# A nanobody against a lipocalin-like domain: design review

A strand tyrosine stood out on the target, a lipocalin-like domain-containing protein: two loops of the starting nanobody converged on it. All structures and effects described here came from computation, not from experiment.

Target sequence: MKNAIMLLVLALFATSVHSQSLTQKDLTGTWLVTNVENSSSNLKMATAMKNAIINLYADNSFEIKEKQDDGTYSYKTTTNKNATWSYNPSTQTISTTRSKMTLKVSQSGGKTYFADADSGLKFEVTKPI

Starting nanobody: EVQLVESGGGLVQAGGSLRLSCAASGRTSNVYSIGWFRQAPGKERTFVARIFRNVDYTYYADSVKGRFTISRDNAKNTVYLQMNSLKPEDTAIYYCAAETALKGAPPYAYWGQGTQVTVSS

The predicted pose of the binder on its target:
């Protein structure tokens, strides 16, 4: 463990006190951002993320598509094409590479949330398929 | 791949109504939204309305709000555009387009061939 702070990683594989929490399989897929809470923390990003698509692909690639703010309702991929995601179910945290997002996953009132530590924004998300 | 086929276009008097259909087939399980676009002769293609597959969210261009309604029948893989109070400026070829969850897909990756709507005075 202490040889590189491996306890967090080993908690994913050794013993799960969160056996009924969301799994990586549960998170894999396409998510629509339906609402953005705490938007005053970063109004520009909150506007861009409203109705954005967050793709957590099975091959661990990571993609965000943001709605263009020009009335056309077109989407544009805004993430590095080599960005990846990983998930620690013990902390319920999605980590990314080539992106500043670290997303704490939570569920409340039948809804799922991704809280971004860097921006302070909390995304209400749903699977649209 | 996804195939989209529009239908329901035609000639209608100003003030009239038409209902367009967009039937989707092929690998539709990854389609998460369908949008309607229109293009008048010599003009750029513009957004009309959008609906998500499994989320109750709809969006309309300002020019059609209150007159057009987008809806879906997921069992038939079909999206509808009910167009009421039609005006001559609504004359255009109407296209439906689909977004998919496939990695690397461009925005609105699949398009139908369009259906002509002509509104006469």
């Amino acid at each position: 463990m202490k040889n590189a702070i491996m306890l967090l990683v080993l908690a994913l594989f050794a013993t799960s006190v969160h056996s009924q929490s969301l799994t990586q399989k549960d998170l894999t897929g396409t998510w629509l951002v339906t609402n953005v809470e705490n938007s005053s923390s970063n109004l520009k990003m909150a506007t861009a993320m409203k109705n954005a698509i967050i793709n957590l692909y099975a091959d661990n690639s990571f993609e965000i598509k943001e709605k263009q703010d020009d009335g056309t309702y077109s989407y544009k991929t805004t993430t590095n094409k080599n960005a990846t995601w990983s998930y620690n179910p013990s902390t319920q945290t999605i980590s990314t590479t080539r992106s500043k997002m670290t997303l704490k996953v939570s569920q409340s009132g039948g809804k799922t949330y991704f809280a971004d530590a860097d921006s302070g924004l909390k995304f209400e998300v749903t699977k649209p398929i | 791949e996804v195939q989209l086929v529009e239908s329901g276009g035609g000639l209608v008097q100003a003030g009239g109504s038409l209902r367009l259909s967009c039937a989707a087939s092929g690998r539709t399980s990854n389609v998460y939204s369908i949008g309607w676009f229109r293009q008048a002769p010599g003009k750029e293609r513009t957004f009309v309305a959008r609906i998500f597959r499994n989320v109750d969210y709809t969006y309309y261009a300002d020019s059609v709000k209150g007159r057009f309604t987008i809806s879906r029948d997921n069992a038939k893989n079909t999206v509808y555009l009910q167009m009421n109070s039609l005006k001559p400026e609504d004359t255009a070829i109407y296209y439906c387009a689909a977004e998919t969850a496939l990695k690397g897909a461009p925005p609105y990756a699949y398009w139908g061939q369009g259906t002509q709507v002509t509104v006469s005075s």

Numbering runs sequentially along each chain, not by an antibody scheme. Every swap was made in the binder.

## The CDR1 and CDR3 contacts

Following Tyr32→Asn and Lys103→Leu, the complex showed greatly impaired predicted binding. Tyr32 had rested against target Thr30, Ile53, Pro128 and Ile129, while Lys103 met target Tyr57, Ser61 and, through a salt bridge, Asp59. No reliable pose emerged, and losing either the ring or the charge could have been responsible.

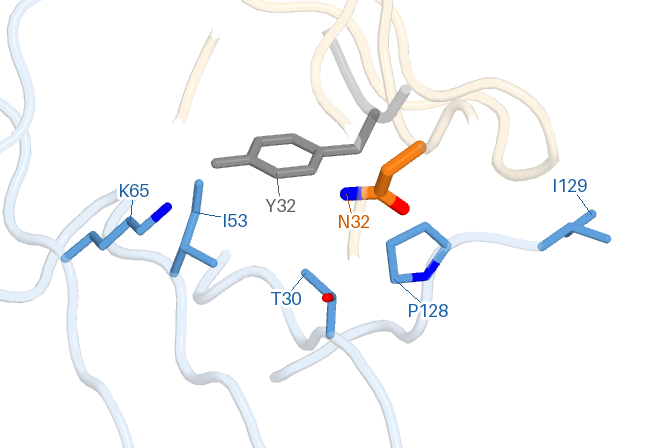
Tyr32→Asn, with the old side chain gray, the new one orange, and target Thr30, Ile53, Pro128 and Ile129 blue. Throughout, dashed lines are the polar contacts of just the one model drawn; the text goes by what most predictions agree on, which may be fewer bonds.

## CDR2 and the surface around target Leu32

Bottom line on Phe52→Ile and Tyr57→His: poorer predicted binding. Phe52 had covered target Leu32, and binder Tyr57 had hydrogen-bonded to the backbone of target Thr34. The smaller replacements may have fitted less well, but their placement was uncertain.

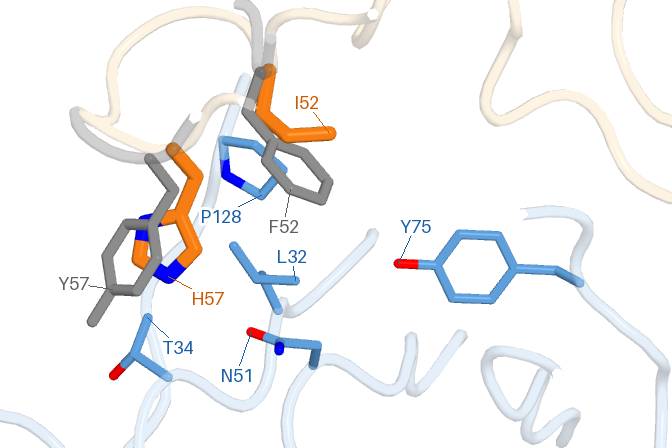
Phe52→Ile and Tyr57→His near target Leu32, Thr34 and Asn51.

The way I saw it, Tyr57→Trp alone was a gain for predicted binding. The larger ring gave up the hydrogen bond but spread across target Leu32, Val33, Thr34 and Asn51, and binder Phe52 now reached target Tyr75. Broader packing apparently outweighed losses elsewhere, including binder Arg50's hydrogen bond to that tyrosine. This design became the current lead.

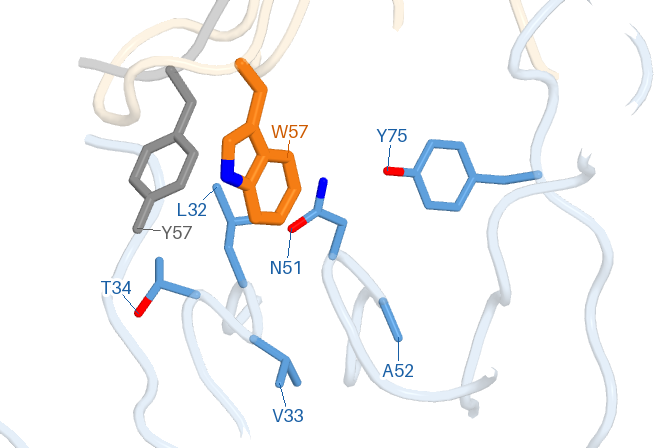
Tyr57→Trp beside target Leu32, Val33, Thr34 and Asn51.

Following Arg53→Phe and Val55→Ile, modelled binding fell sharply. Arg53 had only grazed target Pro128 and Ile129, while Val55 sat against target Leu32. Without a dependable pose, the cause remained unclear.

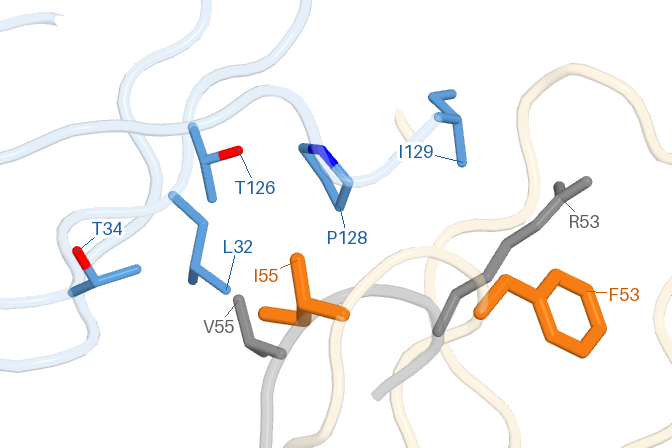
Arg53→Phe and Val55→Ile near target Leu32, Pro128 and Ile129.

Bottom line on Phe52→Leu and Ala105→Pro: much poorer predicted binding. Phe52 had bridged target Leu32 and Tyr75, whereas Ala105 had no stable partner. Leucine may have failed to span that gap, or proline may have distorted CDR3; the complex was too uncertain to tell.

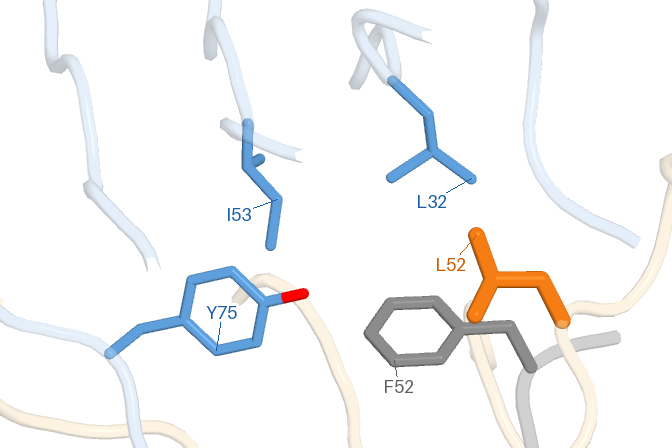
Phe52→Leu with target Leu32, Ile53 and Tyr75.

## The rim and neighbouring loop positions

As I saw it, Ser29→Gln with Leu102→Arg was a gain for computed binding. Position 29 brushed target Ile129 before and after, and position 102 lost its faint contact with target Tyr57. These contacts did not explain the gain. Both swaps joined the current lead.

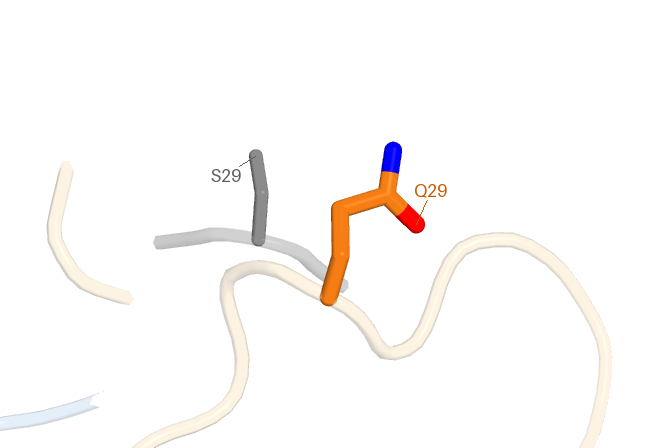
Ser29→Gln, with no target residue close enough to draw.

Following Val31→Ile, Val55→Ile and Trp57→His, the complex showed severely impaired predicted binding. Histidine kept target Leu32 and hydrogen-bonded to Asn51, but lost Val33 and Thr34. Binder position 55 moved from target Leu32 to Thr126 and Pro128, while position 31 stayed peripheral. Thinner coverage around Leu32 may have contributed.

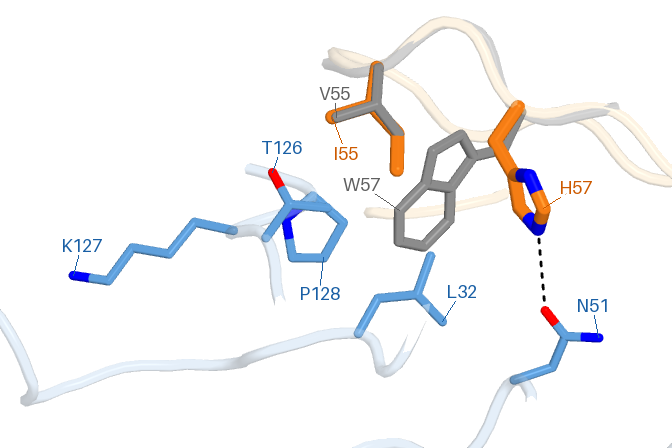
Trp57→His and Val55→Ile near target Leu32, Asn51, Thr126 and Pro128, with the old binder laid onto the new pose.

Bottom line on Trp57→Asp and Gly104→Asp: far poorer modelled binding. Tryptophan's broad contact shrank to a light touch on target Thr34, and Asp104 lay near the similarly charged target Glu63. The pose shifted, separating binder Phe52 from target Tyr75 and binder Tyr59 from target Tyr73. In this setting, new contacts seemingly did not compensate.

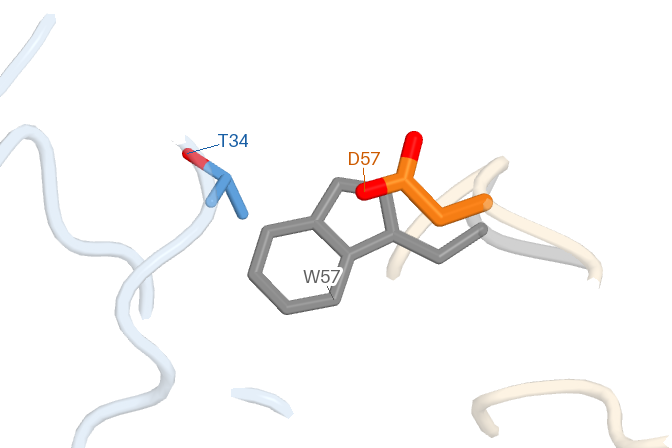
Trp57→Asp near target Thr34, with the old binder laid onto the new pose.

To my eye, Val31→Ile with Gly104→Asp was a loss for predicted binding. Position 31 still only skimmed target Ile129, and position 104 had no consistent partner either way, so the contacts offered no explanation.

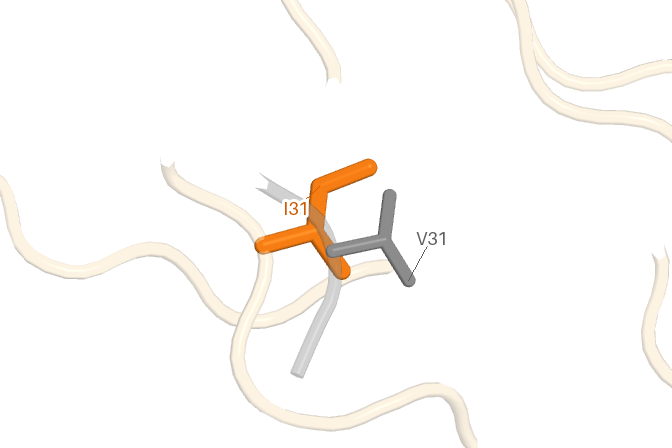
Val31→Ile, with no target residue near enough to show.

## CDR1 and target Tyr75

Following Tyr32→Phe, Ser33→Leu and Trp57→Asp, the complex showed improved predicted binding. Phe32 kept target Ile53 and Pro128 and added Tyr75 and Ile129. Leu33 lightly touched target Tyr75, and Asp57 merely grazed target Asn51. In the shifted pose, binder Phe37 reached target Thr72, and binder Arg50 moved its packing from target Tyr75 to Tyr73. A more hydrophobic CDR1 plausibly supported a seating that made tryptophan dispensable, though no swap was isolated. All three entered the current lead.

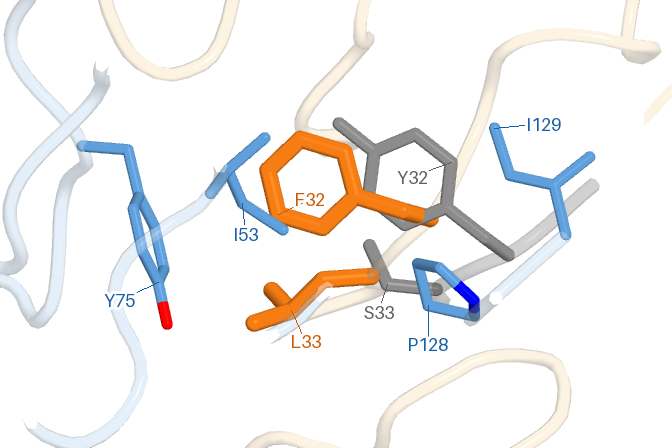
Tyr32→Phe and Ser33→Leu with target Ile53, Tyr75, Pro128 and Ile129.

Bottom line on Asn30→Gly and Leu33→Ile: much poorer computed binding. Ile33 pressed more closely on target Tyr75, and position 30 still brushed target Ile129. However, binder Phe37 and Tyr108 lost their packing against target Thr72 and Tyr73, respectively, and binder Gly104 lost its backbone hydrogen bond to target Glu63. Isoleucine's branching or glycine's flexibility may have unsettled the fit.

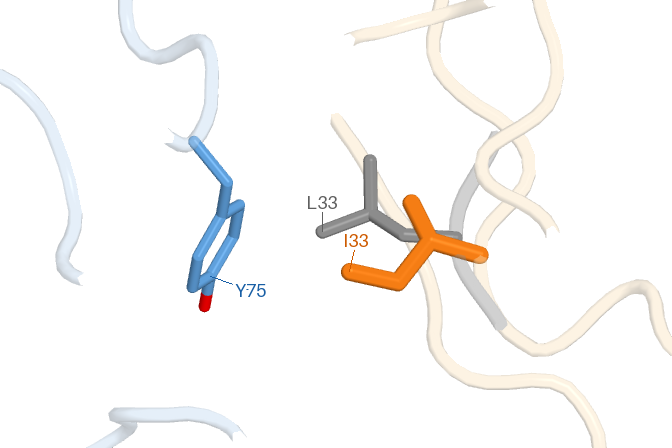
Leu33→Ile beside target Tyr75.

## The target's tyrosines and C-terminus

The way I saw it, combining Asn54→Gln, Lys103→Tyr and Pro107→Tyr was a heavy loss for predicted binding. Asn54 had hydrogen-bonded to the backbone of target Pro128 and Ile129, Lys103 had engaged target Tyr57 and Asp59, and Pro107 had lain against target Tyr75. Larger side chains may have crowded these sites, but no trustworthy pose showed how.

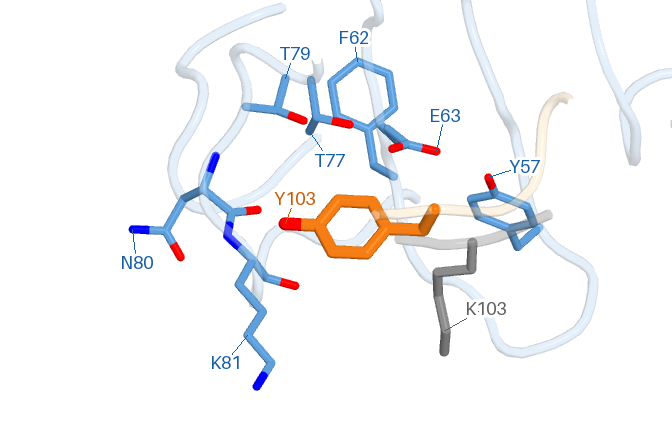
Lys103→Tyr near target Tyr57, Glu63 and Lys81.

Following Phe32→Gln and Tyr108→Lys, predicted binding dropped steeply. Phe32 had occupied the hydrophobic patch around target Ile53, while Tyr108 lay along target Tyr73 and Ser74 and hydrogen-bonded to the former's backbone. Flexible polar chains probably substituted poorly for these rings, although the binder could not be placed reliably.

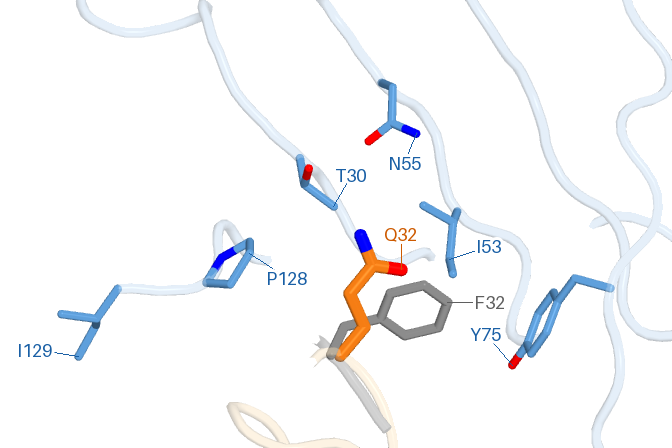
Phe32→Gln amid target Ile53, Tyr75, Pro128 and Ile129.

Bottom line on Arg50→Gly and Arg53→Tyr: poorer expected binding. Glycine removed Arg50's hydrogen bond and packing with target Tyr73, a likely cost. Position 53 remained marginal, and binder Val55 lost its contact with target Pro128.

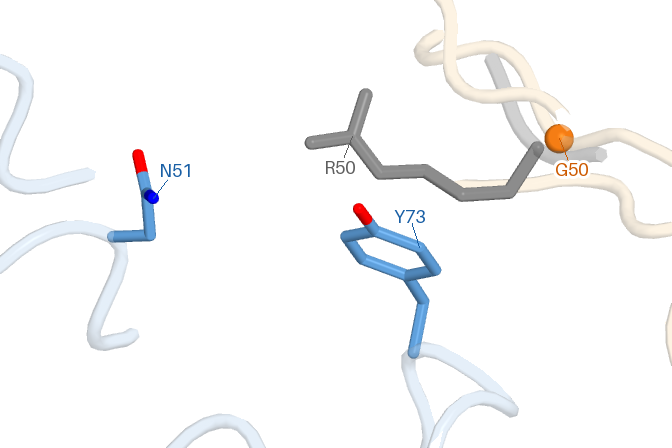
Arg50→Gly near target Asn51 and Tyr73.

## CDR3 along the target's strands

In my view, Thr100→Ser with Gly104→Asp was a gain for predicted binding. Position 100 still only skimmed target Lys65, and Asp104 retained the backbone hydrogen bond to target Glu63 despite their like charges. New hydrogen bonds linked binder Ala101's backbone to target Asn55, and binder Lys103 to target Lys81's backbone. Since Asp104 had appeared in two losing trials, its effect probably depended on the accompanying swaps. Both changes were kept.

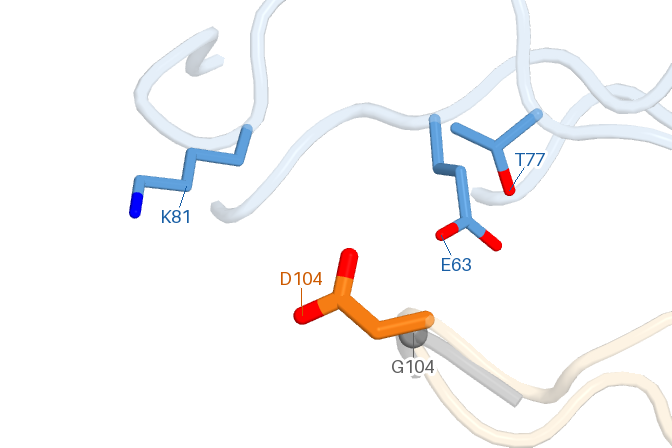
Gly104→Asp with target Glu63, Thr77 and Lys81.

## The whole interface

That trial produced the best design, predicted to bind far better than the start. It carried Ser29→Gln, Tyr32→Phe, Ser33→Leu, Tyr57→Asp, Thr100→Ser, Leu102→Arg and Gly104→Asp.

Final nanobody: EVQLVESGGGLVQAGGSLRLSCAASGRTQNVFLIGWFRQAPGKERTFVARIFRNVDDTYYADSVKGRFTISRDNAKNTVYLQMNSLKPEDTAIYYCAAESARKDAPPYAYWGQGTQVTVSS

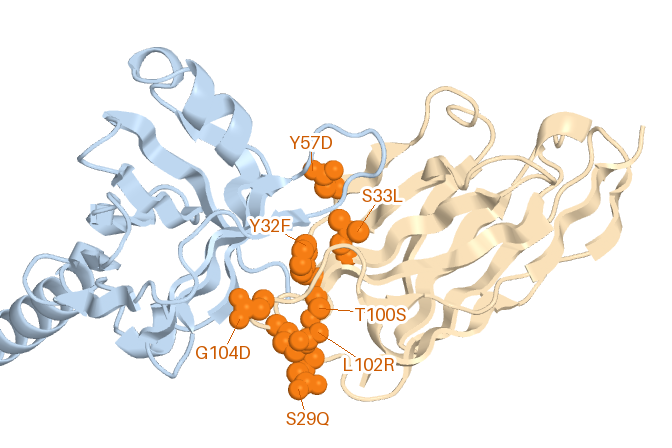
The final complex, with the target pale blue, the binder pale orange, and side chains that differ from the start as orange spheres.

The predictions favored aromatic packing: binder Phe32 against target Ile53, Tyr75, Pro128 and Ile129, and binder Phe52 against target Leu32. Around target Thr72 to Tyr75, they favored the binder's nonpolar Leu33, Phe37, Phe47 and Pro107, together with Arg50, Glu99 and Tyr108, which both packed and hydrogen-bonded. Binder Asn54 held the target's C-terminal backbone beside a compact Val55, while CDR3 supplied backbone hydrogen bonds and Lys103's long side chain against target Tyr57.

Binder positions 57 and 104 depended on context. Tryptophan at 57 helped in the earlier pose, and aspartate at either position appeared in both gains and losses. The predictions disfavored designs that removed the rings at 32, 52 or 108, stripped Arg50, replaced Lys103, or put isoleucine at 33 or 55, although each of those swaps was tested only alongside others.